Interviewer: The target is a bacterial GCN5-related N-acetyltransferase.

Target sequence: MAINIIPLQKDSYQDIIQVWEASVRATHSFLSEADIQFYKPLILNQYLDQLSLFGILDHANKLAGFIGIEGVKIQMLFVHPDNFQQGVGRALCMYSVEELGICQVDVNEDNPGACLFYSKLGFKIAGRSPLDESGKPFPILHLAI

Starting minibinder: SRRRERRERLLEEYREFQEFAQEQIAWIREQAQEVQRSDEEEREKRRALRSLLRMLMDIRRFGSGFYEALIEALEEEE

The two are predicted to dock like this:
């Protein structure tokens, strides 16, 4: 099956936030129910407008997954649980690299699995920050392809 | 099988990162609530909330698409 990636506009925002919610509930995410209810309206009303959004529709023309780009970074990458194991996340990630020219990701140094994943996609270590974005001592590796 | 073992290892690494992620998520929520309750102008509130939401999304193992793509990349071994 050919995977076709399309740009998403404001008329898709309700679908986007539903995919986000379903995804975070299904994936052993770090968000409690209270966190989900707190962040959901903020993401919908304050954050999606800042992103270039692209998605994949399933066979029923429902949103299967989406990617959100800000500048040179992937900021959101979510797949609806009904579409896991169908290559949706990989297709969206590779689209951002190959078609959108996104060549940078950040990972916590303490997560060697994430480092292995990006190395397999061709990313290399380009730098290191000893503090995370909040100023805490959780070093960040800056990966580039 | 090798595929099941790789998935289980990936899930365990995800859970090992969990404690760090939970502290960040809680801090971000606390800061966002403070912004919402503040006397700041609406434009400044929006800017602050957007910055905090970027931090939330920067928790790299947060999105299911990264998780799915990671599993598939590991499964390409042999």
């Amino acid at each position: 099956m050919a995977i076709n990636i399309i740009p998403l506009q404001k008329d898709s925002y309700q679908d986007i936030i539903q995919v986000w919610e379903a995804s975070v509930r299904a994936t052993h995410s770090f968000l409690s129910e209270a966190d989900i209810q707190f962040y959901k309206p903020l993401i919908l009303n304050q954050y999606l407008d800042q992103l270039s959004l692209f998605g994949i529709l399933d066979h029923a023309n429902k949103l299967a997954g989406f990617i959100g780009i800000e500048g040179v970074k992937i900021q959101m990458l979510f797949v609806h649980p009904d579409n896991f194991q169908q290559g949706v996340g990989r297709a969206l990630c590779m689209y951002s690299v190959e078609e959108l020219g996104i060549c940078q990701v950040d990972v916590n140094e303490d997560n060697p699995g994430a480092c292995l994943f990006y190395s397999k996609l061709g990313f290399k270590i380009a730098g290191r920050s000893p503090l995370d974005e909040s100023g805490k001592p959780f070093p960040i590796l800056h990966l580039a392809i | 099988s090798r595929r099941r073992e790789r998935r289980e290892r990936l899930l365990e690494e995800y859970r090992e990162f969990q404690e760090f992620a939970q502290e960040q998520i809680a801090w971000i929520r606390e800061q966002a609530q403070e912004v919402q309750r503040s006397d700041e102008e609406e434009r400044e509130k929006r800017r602050a909330l957007r910055s905090l939401l970027r931090m939330l999304m920067d928790i790299r193992r947060f999105g299911s698409g990264f998780y799915e793509a990671l599993i598939e990349a590991l499964e390409e071994e042999e």

Designer: All structures and changes in binding here are computed predictions, unconfirmed by measurement.

Interviewer: Does the binder mutation D58Q give tighter binding than the starting design?

Designer: No, predicted binding is about as tight. D58 sits in the binder's second helix, near the like charge of target E133. Glutamine removes that pairing but only grazes target D106, N108 and I140, and contacts with target L77 are lost elsewhere. The starting design stays.

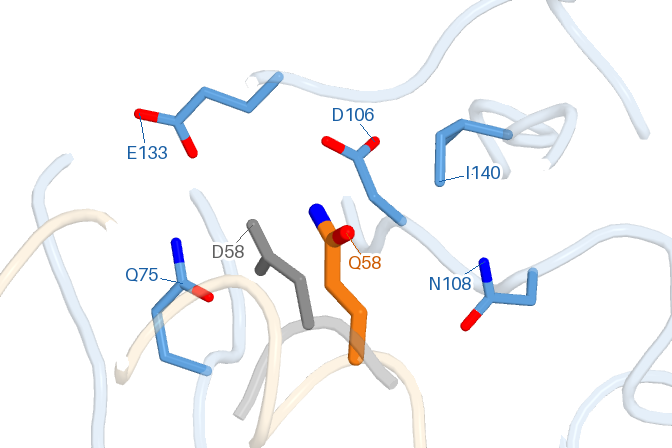
D58Q near target D106, N108 and E133, with the old side chain gray, the new one orange and target residues blue. Only one of the repeated predictions is pictured each time, with dashes for its possible hydrogen bonds; the description keeps to bonds found in a majority of the models.

Interviewer: Is R54M+R61G+G63S better, worse or the same?

Designer: Worse, in the prediction. R54 lies against target Y47 and forms a salt bridge with target E70, while methionine hardly reaches either. The other positions make little contact before or after. The lost bridge may matter, though glycine could also loosen the helix.

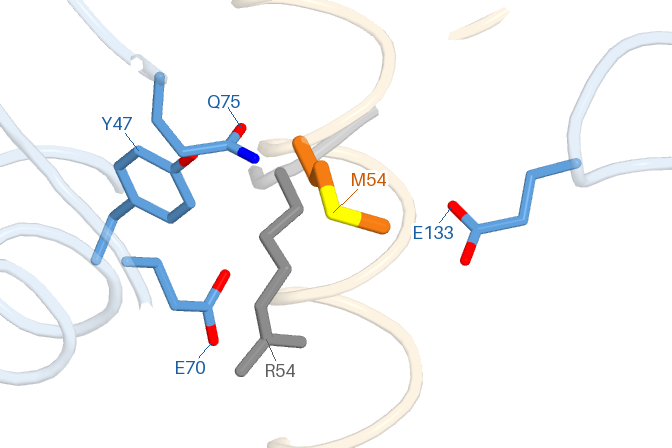
R54M with target Y47, E70, Q75 and E133.

Interviewer: How does W27R look for binding?

Designer: Very poor; predicted binding deteriorates sharply, and the model cannot place the binder reliably. W27, in the first helix, only brushes target S134 and K136, so its contacts don't explain so large a loss.

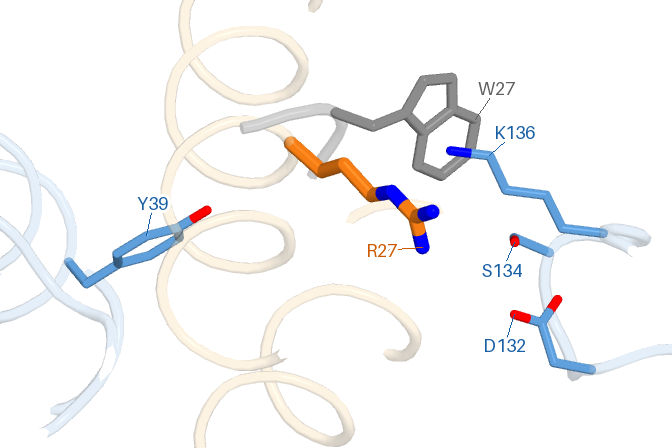
W27R laid onto the earlier pose, with target S134 and K136.

Interviewer: Does Y14K+R50E+L53N reduce binding?

Designer: Yes, a large drop is predicted, with no dependable placement. Originally, Y14 rests on target H28 and F30, R50 hydrogen-bonds to the backbone of target Q46, and L53 nestles against target Y39, L42 and Y47. Losing hydrophobic packing and reversing a charge could both contribute.

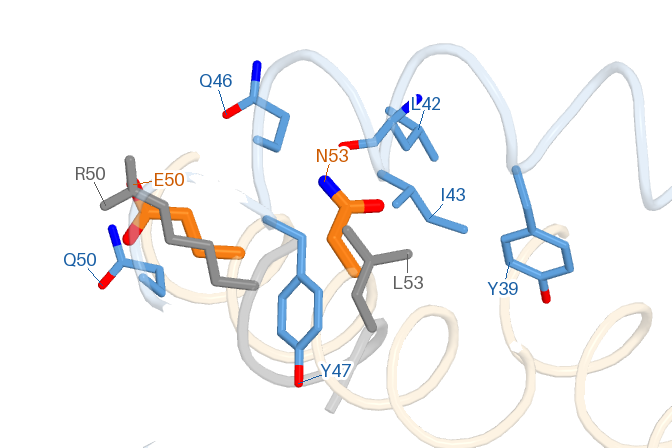
L53N and R50E laid onto the earlier pose, with target Y39, L42, Q46 and Y47.

Interviewer: Is it correct that R15G+A21Q+Q33R outperforms the starting design?

Designer: No, it is predicted to underperform badly. Position 21 still touches target F30, position 33 still touches target F38, and position 15 has no lasting contact either way. Binder Y14 loses target F30, but the contacts hardly account for such a fall.

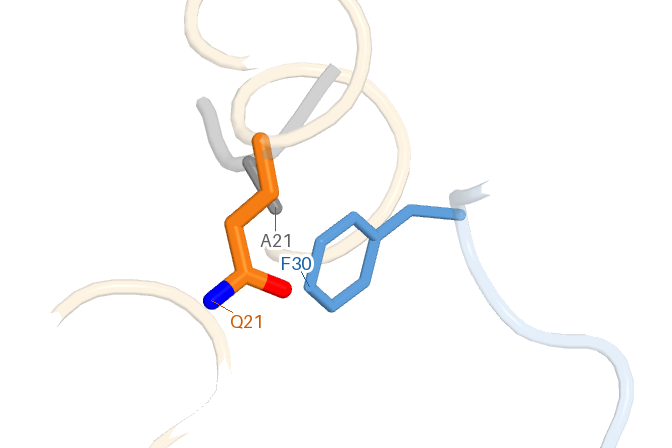
A21Q beside target F30.

Interviewer: Does R46M+R54L+R60D bind more tightly?

Designer: No, far less tightly in the model, which finds no convincing arrangement. R46 had leaned on target Q46, and R60 had no regular partner. Leucine cannot keep R54's bridge to target E70, and aspartate puts a negative charge near a hydrophobic patch. Either might be costly.

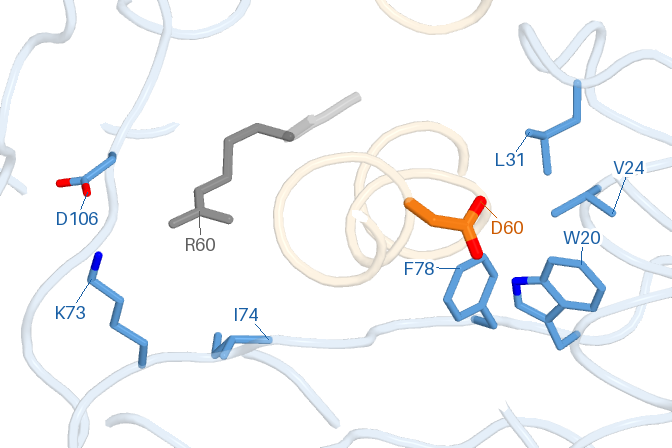
R60D laid onto the earlier pose, with target W20, V24, L31 and F78.

Interviewer: Is I25V+R60L+S64Q better, worse or the same?

Designer: Better, by prediction. Where arginine found no partner, L60 settles against target W20, H28, F30, L31 and F78, a largely aromatic patch that suits leucine. V25 keeps the isoleucine's contacts and adds target D35. Q64 retains the hydrogen bond to target S23 but gives up target V79 and F84. Leucine is a plausible cause, though it isn't tested alone. All three mutations carry forward as the best design so far.

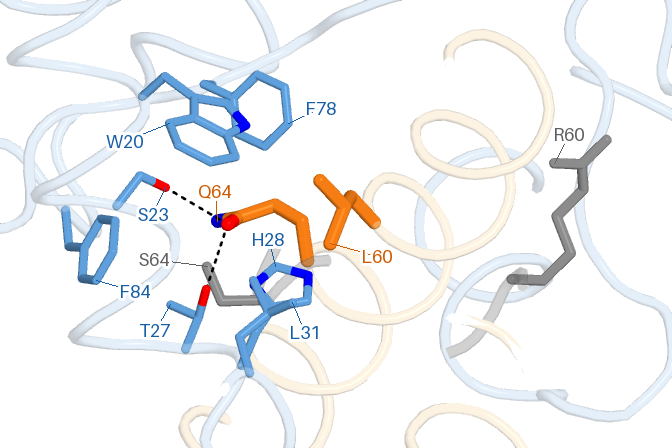
S64Q and R60L, the old binder laid onto the new pose, with target W20, S23, H28, L31 and F78.

Interviewer: How does F20P look?

Designer: Unremarkable, with predicted binding about unchanged. Proline loses the phenylalanine's contact with target F138, while binder Q24 and M55 pick up target P137 and K136. The F138 contact seems dispensable, but the mutation isn't kept.

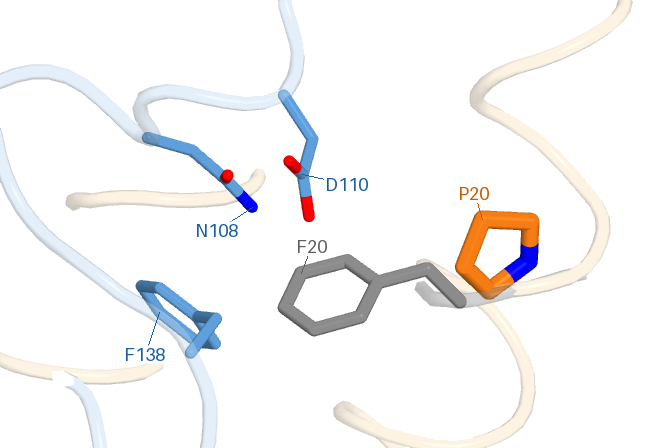
F20P with target N108, D110 and F138.

Interviewer: Does M57R reduce binding?

Designer: Yes, drastically in the prediction, leaving no trustworthy placement. M57 fits among target I43, Y47, M76 and F78. Burying a charge in that oily pocket is probably expensive.

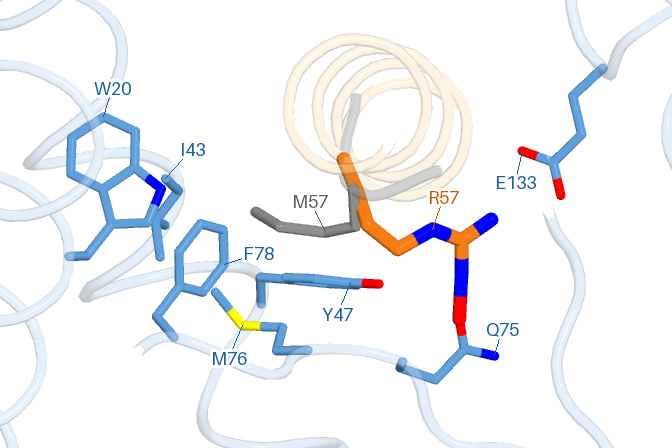
M57R with target I43, Y47, M76 and F78.

Interviewer: Does Q33N+L56I+Q64S outperform the best design so far?

Designer: No, it is expected to underperform. Positions 33, 56 and 64 keep their respective target partners, F38, Y39 and S23, so the contacts leave this loss unexplained.

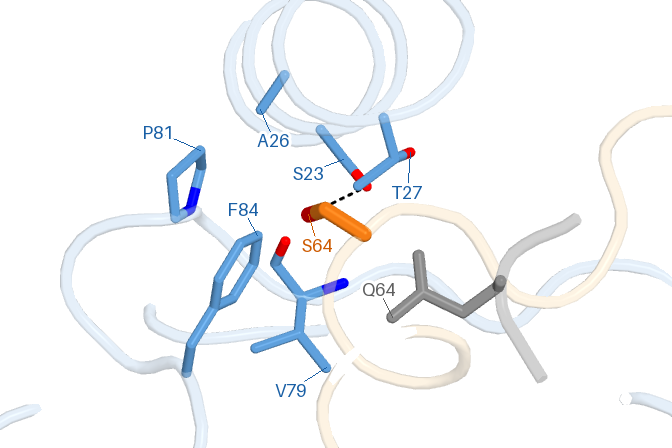
Q64S, the old binder laid onto the new pose, with target S23, T27 and F84.

Interviewer: Does F17W+F62D+E72D bind more tightly?

Designer: Yes, it is predicted to. F17 touches target N111, and the larger tryptophan spans N108, D110 and N111. In the current pose F62 lies against target N111 and A114. Aspartate keeps these, adds V107, and hydrogen-bonds with N108 and, through its own backbone, N111. Position 72 stays marginal. This polar target loop seems to welcome hydrogen-bonding partners, though the credit can't be divided. All three are kept.

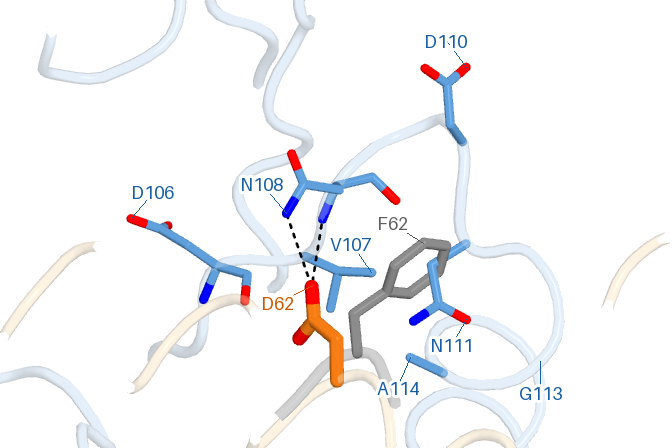
F62D with target V107, N108, N111 and A114.

Interviewer: Is M57W better, worse or the same?

Designer: Worse, according to the model. Tryptophan keeps the methionine's partners, reaches target Q75 and hydrogen-bonds to target Y47. However, binder L60 loses target W20, and binder S51 and R54 lose their links to target E133. The rigid ring may displace its neighbors. Together with M57R, this suggests the pocket prefers something slim and uncharged.

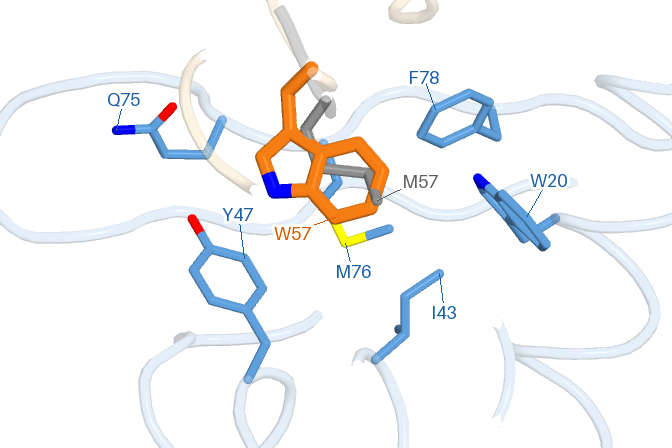
M57W with target W20, I43, Y47, Q75, M76 and F78.

Interviewer: How does F66H look?

Designer: Promising: predicted binding improves. Histidine preserves the phenylalanine's packing against target N111 and G113 and adds a hydrogen bond to N111. A polar ring probably suits this loop because it can do both. As the only mutation it earns the credit, and it joins the best design so far.

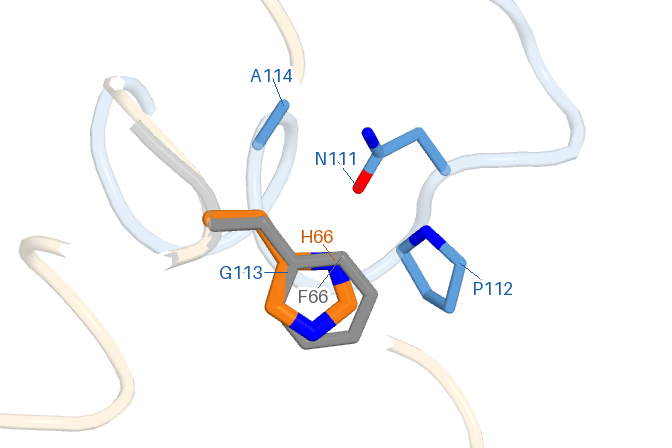
F66H with target N111, P112, G113 and A114.

Interviewer: Does M55H+D58Q+R61A reduce binding?

Designer: Yes, a reduction is predicted. H55 hydrogen-bonds to target D132 and S134, in a loop where methionine only packed, and position 58 switches its hydrogen bond from target Q75 to N108. By now R61 bonds to the backbone of target Q75 and D106 and rests on V105. Alanine is too short for that, which may outweigh the gains.

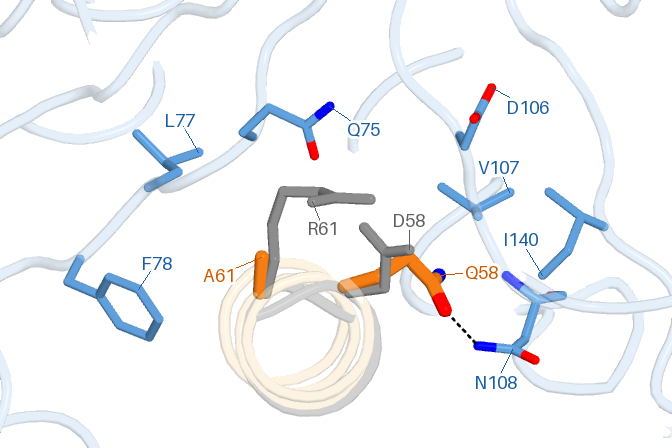
R61A and D58Q with target Q75, D106 and N108.

Interviewer: Is it correct that Y14F+R61E+E76M outperforms the best design so far?

Designer: No, it falls far short in the prediction. Without its hydroxyl, position 14 loses a hydrogen bond to the backbone of target T27. Glutamate cannot donate R61's bonds and instead meets target L77 and Y118. M76 drops a salt bridge to target K120, although binder D72 takes one up. Any of these losses could contribute.

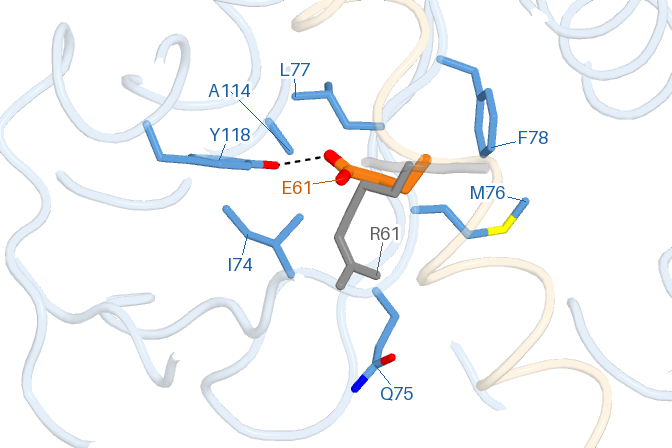
R61E with target Q75, L77 and Y118.

Interviewer: Does Q18E bind more tightly?

Designer: No, less tightly, as modelled. Q18 hydrogen-bonds to the backbone of target T27 and touches H28 and F30, whereas glutamate keeps only F30. The shapes are nearly identical, so the likely difference is that glutamine's amide can donate to a backbone carbonyl and a carboxylate cannot.

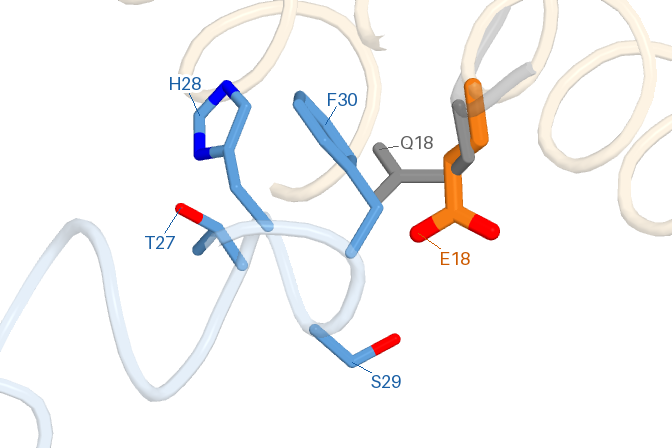
Q18E with target T27, H28 and F30.

Interviewer: Is Q22E+Q24A+R61Q better, worse or the same?

Designer: The prediction is worse. Position 22 stays against target F30, but alanine removes Q24's hydrogen bond to target K136. Q61 trades the arginine's contacts for a bond to the backbone of target L77. Every candidate replacing R61 has lost ground, although each carries other mutations too.

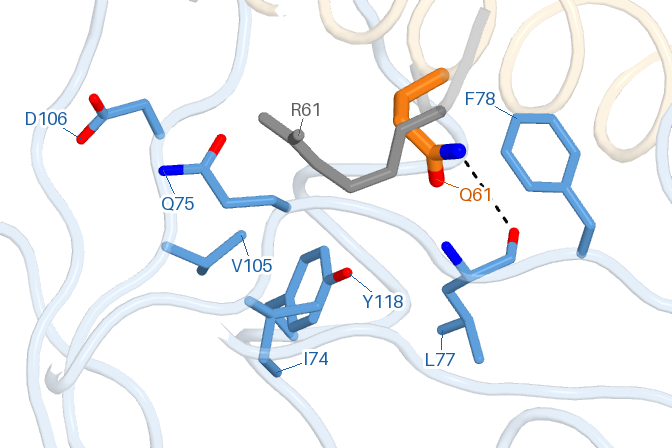
R61Q with target Q75, L77, V105 and D106.

Interviewer: How does R29M+L53H+R54K look?

Designer: Very poor, with a steep predicted decline. M29 still touches target F38 but cannot form R29's salt bridge with target D35. H53 exchanges target L42 for I43, bringing a polar ring to a hydrophobic surface. K54 keeps the bridge to target E70 but loses E133 and Q75. These costs may add up.

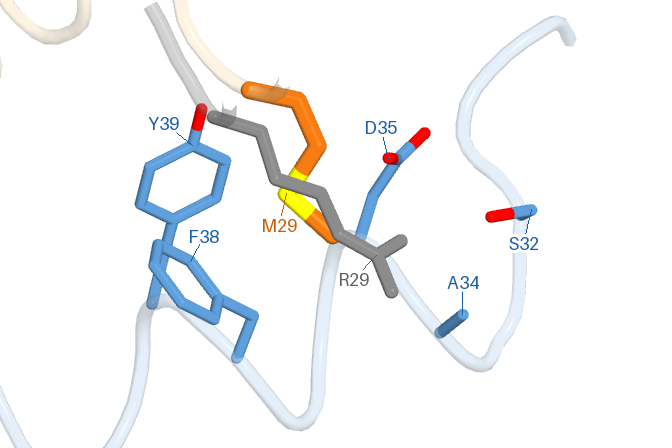
R29M with target A34, D35, F38 and Y39.

Interviewer: Does R29K+M55H+D58Q reduce binding?

Designer: No, predicted binding holds about level, so the best design so far stays. Lysine preserves the bridge to target D35, suggesting that either positive residue can serve. H55 again bonds to target D132 and S134, while Q58 gives up target Q75 and makes only glancing contacts. That same pair lost ground alongside R61A, which points toward the alanine as the cause there.

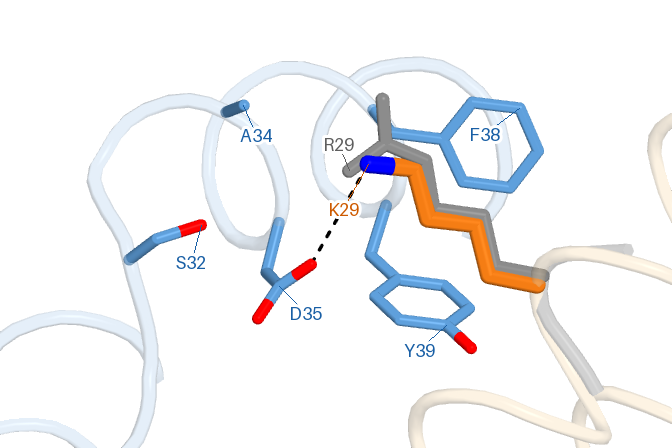
R29K with target D35, F38 and Y39.

Interviewer: Which design is best overall?

Designer: The one carrying F17W+I25V+R60L+F62D+S64Q+F66H+E72D. It is predicted to bind far better than the start, with a confidently modelled interface.

Final sequence: SRRRERRERLLEEYREWQEFAQEQVAWIREQAQEVQRSDEEEREKRRALRSLLRMLMDILRDGQGHYEALIDALEEEE

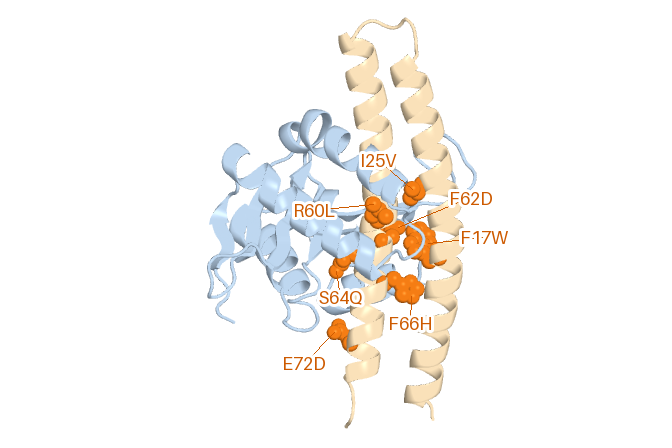
The final complex, with the target pale blue, the binder pale orange and side chains that differ from the start as orange spheres.

Interviewer: What does this target want from a binder?

Designer: The predictions favor a hydrophobic center with well-matched polar groups around it. In the binder's second helix, flexible M57 fills the pocket of target W20, I43, Y47, M76 and F78. It is flanked by L53 against target L42 and Y47, and L60 against target W20, V24 and F78.

At the target loop from N108 to G113, they favor side chains that combine packing with hydrogen bonding. Binder H66 is the clearest case, while W17 and D62 are supported only as part of a group. Binder Q18 appears to need its hydrogen-bond donor for the backbone of target T27.

Positive residues are favored at binder position 29, facing target D35, and at 54, facing target E70 and E133, as is arginine at 61 for the backbone of target Q75 and D106. That evidence comes from combined mutations and is less certain.

The predictions argue against charge or a bulky ring at binder position 57, an acid at 18, arginine in place of W27, and stripping away those salt bridges. Extra contacts at one position are no guarantee of better predicted binding when neighboring residues lose theirs.